Target, a STAS domain-containing protein from a Poribacteria bacterium: MTTTIRLAGGVPILEPKGKIIGPTGDQLKERLVSEIADAQTSCVLINFEHVYRIDSTGMGALVMVYIEVKRRGGRIGIINVGTKIRSLIVRTQLITLFQYFQDEDAAVAALSNIVNENKPYVQS
Starting binder, a nanobody: EVQLVESGGGLVQPGGSLRLSCAASGRTSSLFNMAWFRQAPGQEREFVAGILILFRVTLYADSVRGRFTNSRDNSKNTLYLQMNSLRAEDTAVYYCAAAVKAPNLEYESPSFYAYWGQGTLVTVSS

The two are predicted to dock like this:
Amino acid sequence: MTTTIRLAGGVPILEPKGKIIGPTGDQLKERLVSEIADAQTSCVLINFEHVYRIDSTGMGALVMVYIEVKRRGGRIGIINVGTKIRSLIVRTQLITLFQYFQDEDAAVAALSNIVNENKPYVQS
Amino acid sequence: EVQLVESGGGLVQPGGSLRLSCAASGRTSSLFNMAWFRQAPGQEREFVAGILILFRVTLYADSVRGRFTNSRDNSKNTLYLQMNSLRAEDTAVYYCAAAVKAPNLEYESPSFYAYWGQGTLVTVSS
């Protein structure tokens, strides 16, 4: 599994590729927590376009991201979620944790507004 | 049904350590979440640490992060709380709690949990 990371409008955009199962779910969890801390940001966007499969460990990574961004007053956004992964999110009762967007532009516009409002102690 | 039994409480000096155990028995395969809460005299129950079992996510209250370690032995259905660098303000009755409903983010609320132990007293005093 590889993960591409970009920054747009102050929002980290993570693009994992492949299967997020077992140990790769643990690796994703560690990466996401680190990127949120390093970026000093309250929001993150995850693009699922190239994610083939996710299991309970991978879902745990998403929960960790939500908890971290919630502590910072922000949101976790997701785009390009296929019907299978969307169904898993619904069945595990995690649907309300994430904000769904049509595409990256819509997501960055919304999330960057939240980032700008939530700079209480971090220099811009 | 699920039964929870805490052990390991006691008297310890400031800076000391204790390890609490919570043994779960009964229909434990239905558990989704387990947690430690504490209650000091005159206070409401306060979330200390938790685990979202399905997701293998461990969580901590900010007041104990870095000092307490929450862990679970899957083979024994036992939740542990390793408490290091204890201070007087950690004095409380510690409760183990468990939930059978699907995970949600009300995990810090006592009302989320259906099963409770009777508690074990931790006293930190010189």

Both chains are numbered sequentially as shown, so the nanobody numbers follow no antibody scheme. Every structure and every effect on binding described here is computed, by scoring interfaces that a model generated; none is measured.

The site on the target is mostly helical. One stretch offers Ser56, Met59, Gly60, Val63, Met64, Tyr66, Ile67 and Lys70; another offers Thr92, Leu94, Thr96 and Leu97, with Gln93 in a loop. It is a largely greasy surface, with a glycine that leaves room for a neighbour, polar groups along it, and one positive charge at Lys70. The nanobody can address it with three loops, CDR1, CDR2 and CDR3. The model does not place the starting binder reliably, so its contacts cannot be read.

The mutant p.Ser29Asp changes CDR1, replacing a small neutral side chain with a negatively charged one. It outperforms the parent sequence in silico and becomes the new parent sequence. The contacts do not explain the gain: Asp29 has no lasting contact with the target, and the earlier pose is too uncertain for comparison.

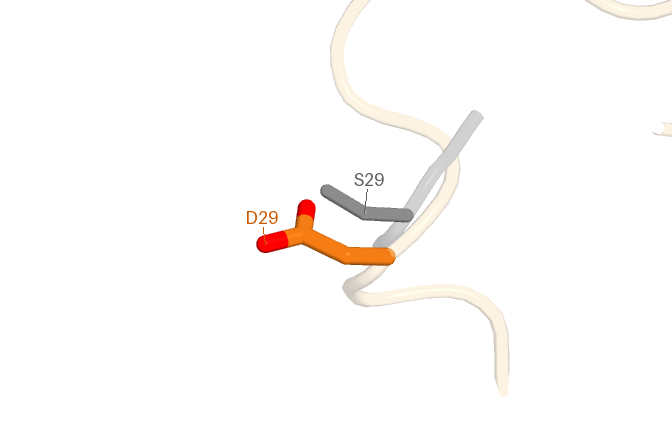
Close-up of p.Ser29Asp, with the old side chain in gray and the new one in orange; target residues would be blue, but none is close enough to be drawn. Only one of the repeated predictions is pictured each time, with dashes for its possible hydrogen bonds; some don't hold up in repeat predictions, and the text doesn't count them.

In CDR2, the mutant p.Ile53Pro exchanges a flexible greasy side chain for a rigid ring. It underperforms by a wide margin in silico, and the parent sequence stands. Ile53 makes no stable contact with the target, so no direct contact is given up at this position. Proline restricts the backbone, and that may disfavour the loop's shape in this sequence; the mutant's own pose is too uncertain to show it.

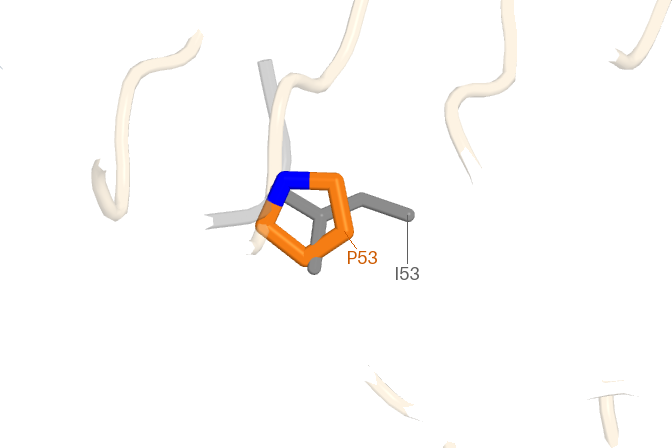
Close-up of p.Ile53Pro; no target residue is close enough to be drawn.

Next to it in CDR2, p.Leu52Phe puts an aromatic ring in place of a branched aliphatic chain. This mutation is predicted to impair binding severely, so Leu52 is kept. In the parent sequence Leu52 only grazes the target's Val63. Phenylalanine is larger and may not fit there, though the mutant has no dependable pose in which to check.

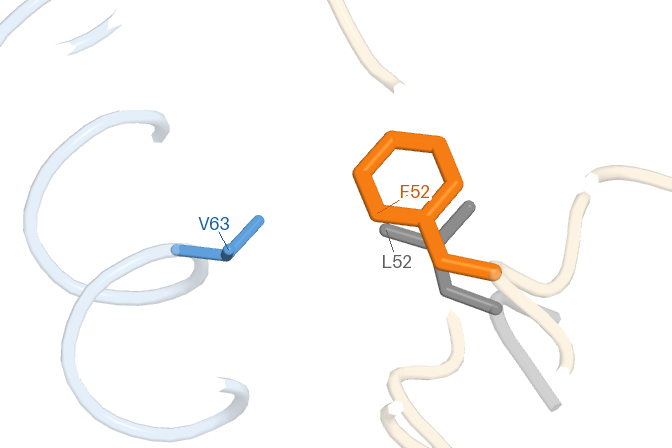
Close-up of p.Leu52Phe near the target's Val63.

The mutant p.Tyr107Met moves to CDR3 and trades an aromatic side chain with a hydroxyl for a flexible, sulfur-containing one. In silico it falls far behind the parent sequence, which is retained. Tyr107 has a light contact with the target's Ile67. Methionine is also hydrophobic, so greasiness alone seems not to be enough; the loss of the ring may matter. The model settles on no reliable placement for the mutant.

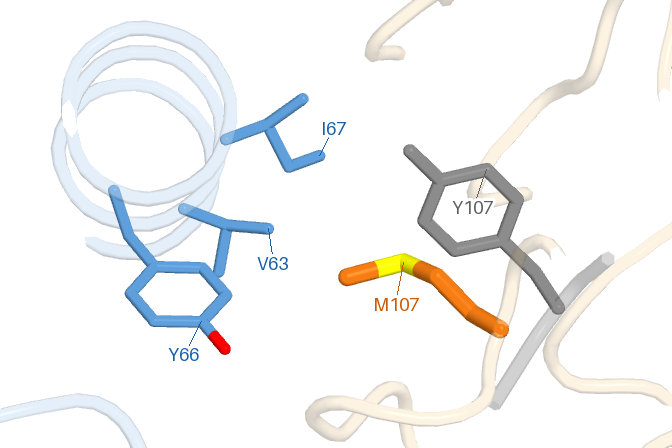
Close-up of p.Tyr107Met near the target's Val63, Tyr66 and Ile67.

With p.Arg56Pro, CDR2 loses a positive charge. The mutant is predicted to bind about as well as the parent sequence, which is therefore kept. Arg56 forms a salt bridge with the target's Asp26, and Pro56 has no stable contact in its place. Nearby, the binder's Leu54 loses its backbone hydrogen bond to and its packing against the target's Ser56, and Phe55 no longer packs against Val63. Why these losses cost so little is not evident from the contacts, but the salt bridge does not appear decisive.

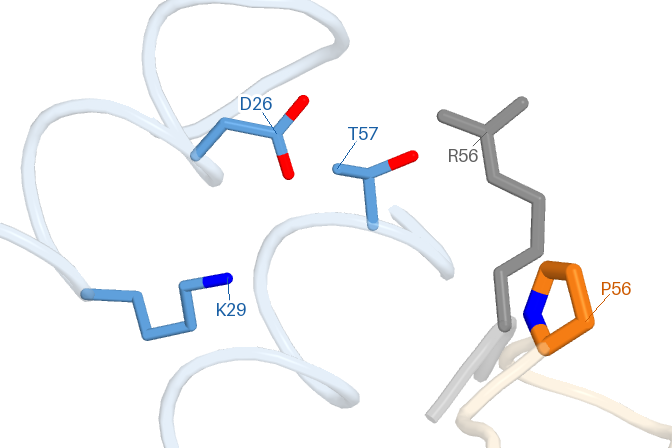
Close-up of p.Arg56Pro near the target's Asp26, Lys29 and Thr57.

The mutant p.Leu59Ile, at the far end of CDR2, shifts a branch in the side chain without changing its size or greasy character. It underperforms in silico, and Leu59 stays. Leu59 just reaches the target's Ile67, whereas Ile59 packs against it more fully, and the binder's Ala102 gains a contact with Gln93. More contact would suggest a better mutant, so the contacts leave this result unexplained.

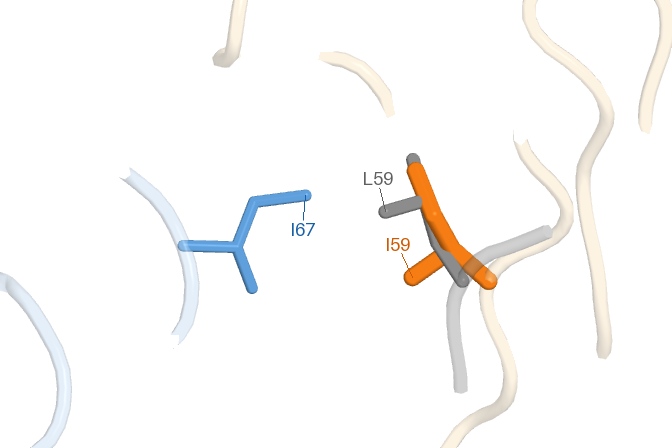
Close-up of p.Leu59Ile near the target's Ile67.

Back in CDR1, p.Asn33Leu replaces a polar amide with a hydrophobic side chain. The mutant is predicted to improve binding and is carried forward as the parent sequence, alongside Asp29. Neither Asn33 nor Leu33 keeps a steady contact with the target, and Leu54 even loses its backbone hydrogen bond to Ser56. The benefit may arise within the nanobody, but the contacts do not show how.

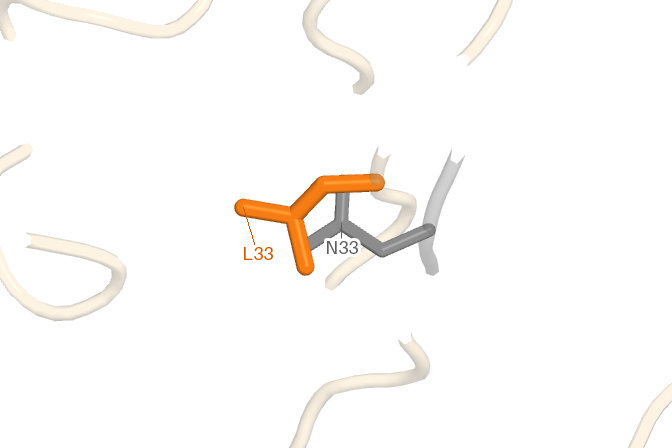
Close-up of p.Asn33Leu; no target residue is close enough to be drawn.

In CDR3, p.Asn104Asp turns a neutral amide into a negatively charged carboxylate of nearly the same size. The mutant is predicted to impair binding, and Asn104 remains. The side chain of Asn104 hydrogen-bonds to the target's Thr96. Asp104 lacks that bond and has a backbone hydrogen bond to Tyr66 instead, while the binder's Glu106 gains a salt bridge with Lys70. The lost side-chain bond may outweigh the new charge pair.

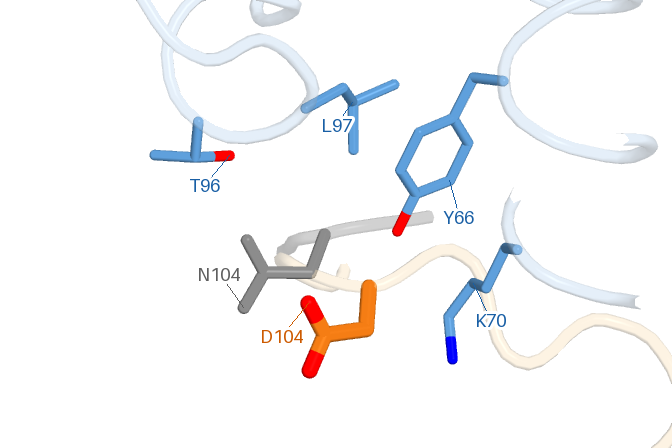
Close-up of p.Asn104Asp near the target's Tyr66, Lys70, Thr96 and Leu97.

Later in CDR3, p.Phe112Tyr keeps the aromatic ring and adds a hydroxyl. In silico the mutant is on a par with the parent sequence, which is left unchanged. Neither side chain has a lasting contact with the target, which is consistent with so small an effect.

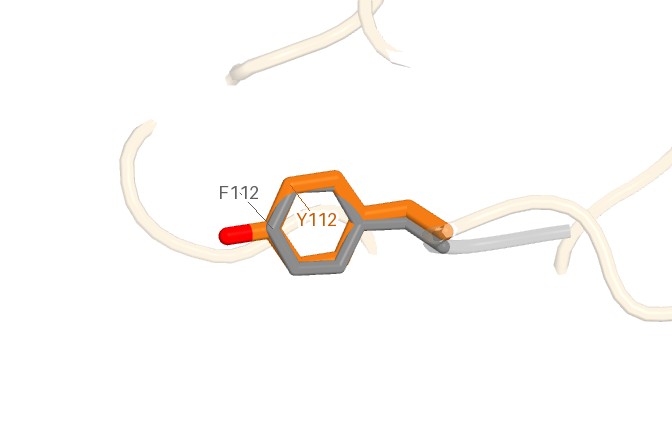
Close-up of p.Phe112Tyr; no target residue is close enough to be drawn.

The mutant p.Ala114Asp, also in CDR3, introduces a negative charge where there was only a methyl group. Its predicted binding is essentially unchanged, and the parent sequence is again kept. Position 114 does not touch the target steadily before or after, so the new charge probably has little to act on there.

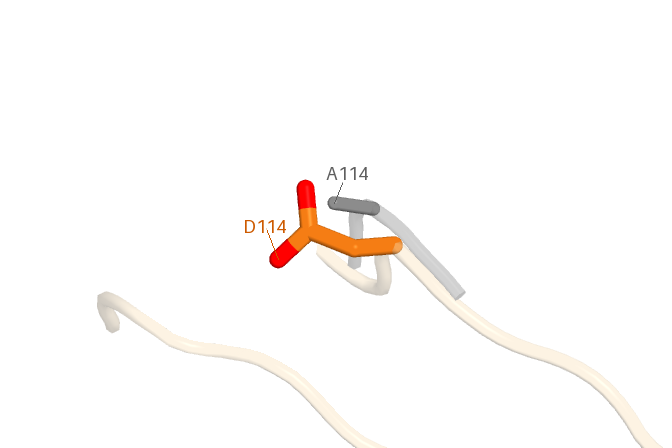
Close-up of p.Ala114Asp; no target residue is close enough to be drawn.

In CDR1, p.Phe32Thr swaps a large aromatic side chain for a small polar one. The mutant performs far worse in silico, so Phe32 is retained. Phe32 packs against the target's Gln93, and threonine has neither the size nor the ring to replace that surface. This probably contributes to the loss, although the mutant's pose is too uncertain to read.

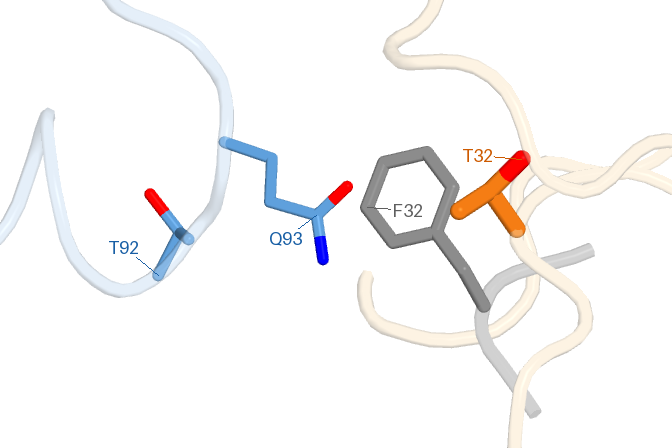
Close-up of p.Phe32Thr near the target's Thr92 and Gln93.

The mutant p.Phe55Asp/p.Val100Ile/p.Ala102Val/p.Tyr107Arg combines one mutation in CDR2 with three in CDR3. It is predicted to impair binding drastically, and none of the four is kept. In the parent sequence Phe55 lies against the target's Met59, Gly60, Val63, Thr92 and Leu94; Val100 makes a backbone hydrogen bond to Gln93; Ala102 and Tyr107 lightly touch Gln93 and Ile67. A charged aspartate is poorly suited to Phe55's greasy surroundings, a likely part of the failure. With four changes together and no trustworthy pose, the blame cannot be divided.

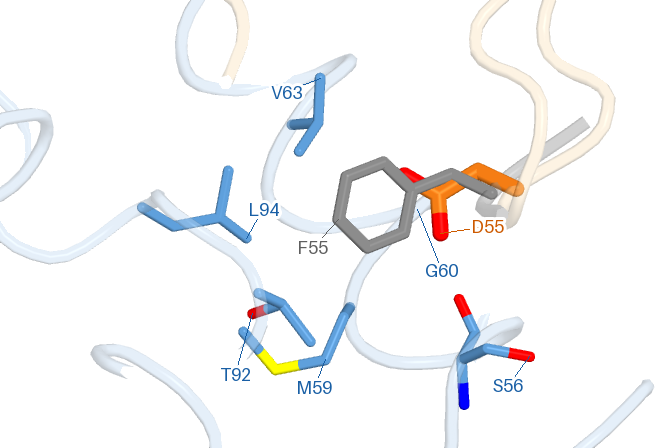
Close-up of p.Phe55Asp, laid onto the earlier design's pose, near the target's Ser56, Met59, Gly60, Val63, Thr92 and Leu94.

The mutant p.Ile53Pro/p.Leu54Gln/p.Ser109Arg/p.Pro110Leu alters two neighbours in CDR2 and two in CDR3. It outperforms the parent sequence in silico, and all four mutations are carried forward. Leu54 packs against the target's Ser56 and Thr92; Gln54 keeps only Thr92. Positions 53, 109 and 110 have no stable target contact before or after. Elsewhere, Phe32 gains packing on Leu94, Val57 on Val63, and Asn104 a backbone hydrogen bond to Thr96, while Phe55 gives up Val63. These gains may help, but no single mutation can claim them. Pro53, so costly alone, is evidently tolerated in this company.

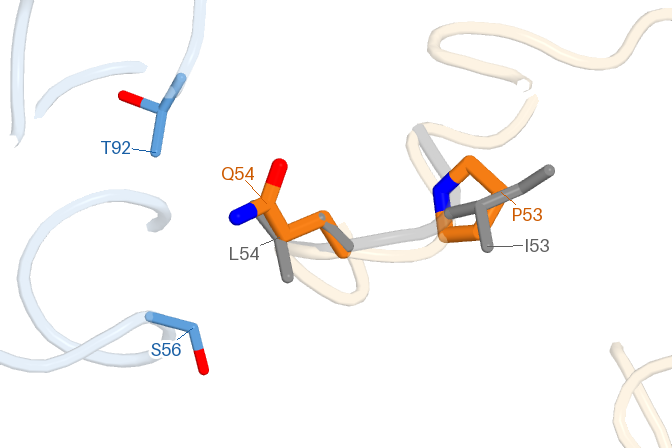
Close-up of p.Leu54Gln and p.Ile53Pro near the target's Ser56 and Thr92.

The mutant p.Phe32Leu/p.Val57Ile/p.Pro103Thr/p.Asn104Met touches all three loops. It underperforms heavily in silico, and the parent sequence is unchanged. Phe32 packs on the target's Gln93 and Leu94, but Leu32 holds neither. Ile57 keeps Val57's packing on Gly60, Val63 and Met64. Thr103 turns a faint touch on Thr96 into a backbone hydrogen bond. Asn104 gives up its side-chain bond to Thr96 and its backbone bonds to Tyr66, Lys70 and Thr96, leaving Met104 packed on Lys70. Val100's backbone bond to Gln93 also goes, while Leu105 gains one to Tyr66 and Tyr107 packs on Ile67. The losses at 32 and 104 are plausible causes, but they are not separated.

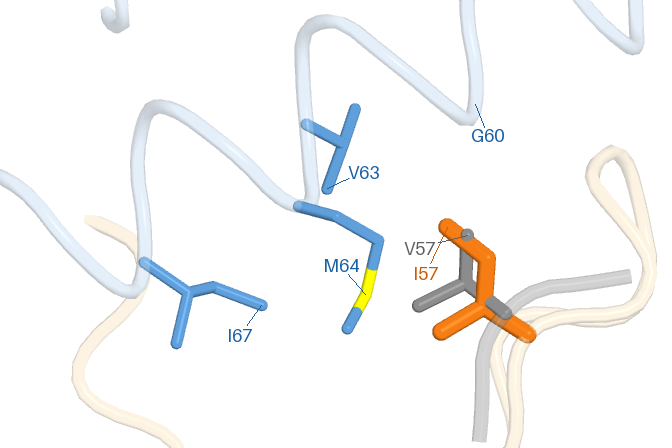
Close-up of p.Val57Ile near the target's Gly60, Val63, Met64 and Ile67.

The mutant p.Leu52Ile/p.Leu59Val/p.Ala102Val/p.Pro103Met makes conservative, mostly greasy exchanges in CDR2 and CDR3. It is predicted to bind less well than the parent sequence, which is kept. Ile52, Val59 and Val102 preserve the slight contacts of their predecessors with the target's Val63, Ile67 and Gln93, but Met103 loses Pro103's touch on Thr96. Phe32 loses Leu94 and Asn104 loses its backbone bonds to Lys70 and Thr96, while Phe55 regains Val63. The weakened contacts at 32 and 104 may explain the decline, whichever mutation causes them.

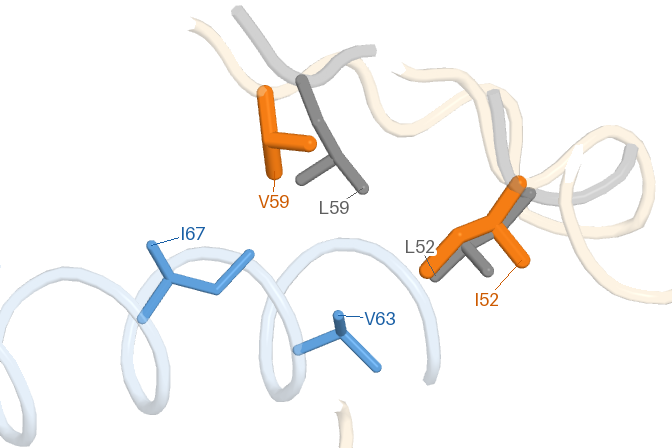
Close-up of p.Leu59Val and p.Leu52Ile near the target's Val63 and Ile67.

The best design overall carries p.Ser29Asp/p.Asn33Leu/p.Ile53Pro/p.Leu54Gln/p.Ser109Arg/p.Pro110Leu: EVQLVESGGGLVQPGGSLRLSCAASGRTDSLFLMAWFRQAPGQEREFVAGILPQFRVTLYADSVRGRFTNSRDNSKNTLYLQMNSLRAEDTAVYYCAAAVKAPNLEYERLSFYAYWGQGTLVTVSS

It is predicted to improve binding greatly over the starting binder, and its modelled interface earns moderate confidence.

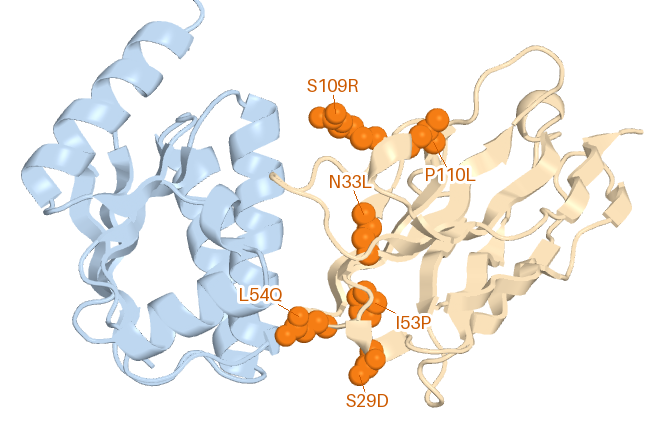
The whole final complex, with the target in pale blue, the binder in pale orange, and the side chains that differ from the start as orange spheres.

For this target, the predictions favor a broad greasy contact fastened by hydrogen bonds. Phe55 is the centrepiece, packing on Ser56, Met59, Gly60, Thr92 and Leu94, and a large aromatic suits it; a charge there is a poor bet, though tested only in company. Position 32 also favors an aromatic, against Gln93 and Leu94: threonine alone fares very badly, and leucine fails within a group. Val57 supplies a compact hydrophobic contact with Gly60, Val63 and Met64.

In CDR3, Asn104 is worth keeping for its side-chain bond to Thr96 and its backbone bonds to Tyr66, Lys70 and Thr96. Aspartate is worse there, and methionine belongs to a failed group. Val100 adds a backbone bond to Gln93, and Leu105 packs on Tyr66 and Ile67. Tyr107 is best left aromatic, and Leu52 and Leu59 are best left alone, since even similar side chains bring no gain. Gln54 is acceptable beside Thr92, but its own contribution is unknown.

Away from direct contact, Asp29 and Leu33 are each favored for reasons the contacts do not reveal, while positions 112 and 114 tolerate the changes tried. Proline at 53 should not be judged apart from its partners: it is harmful alone, yet part of the best combination.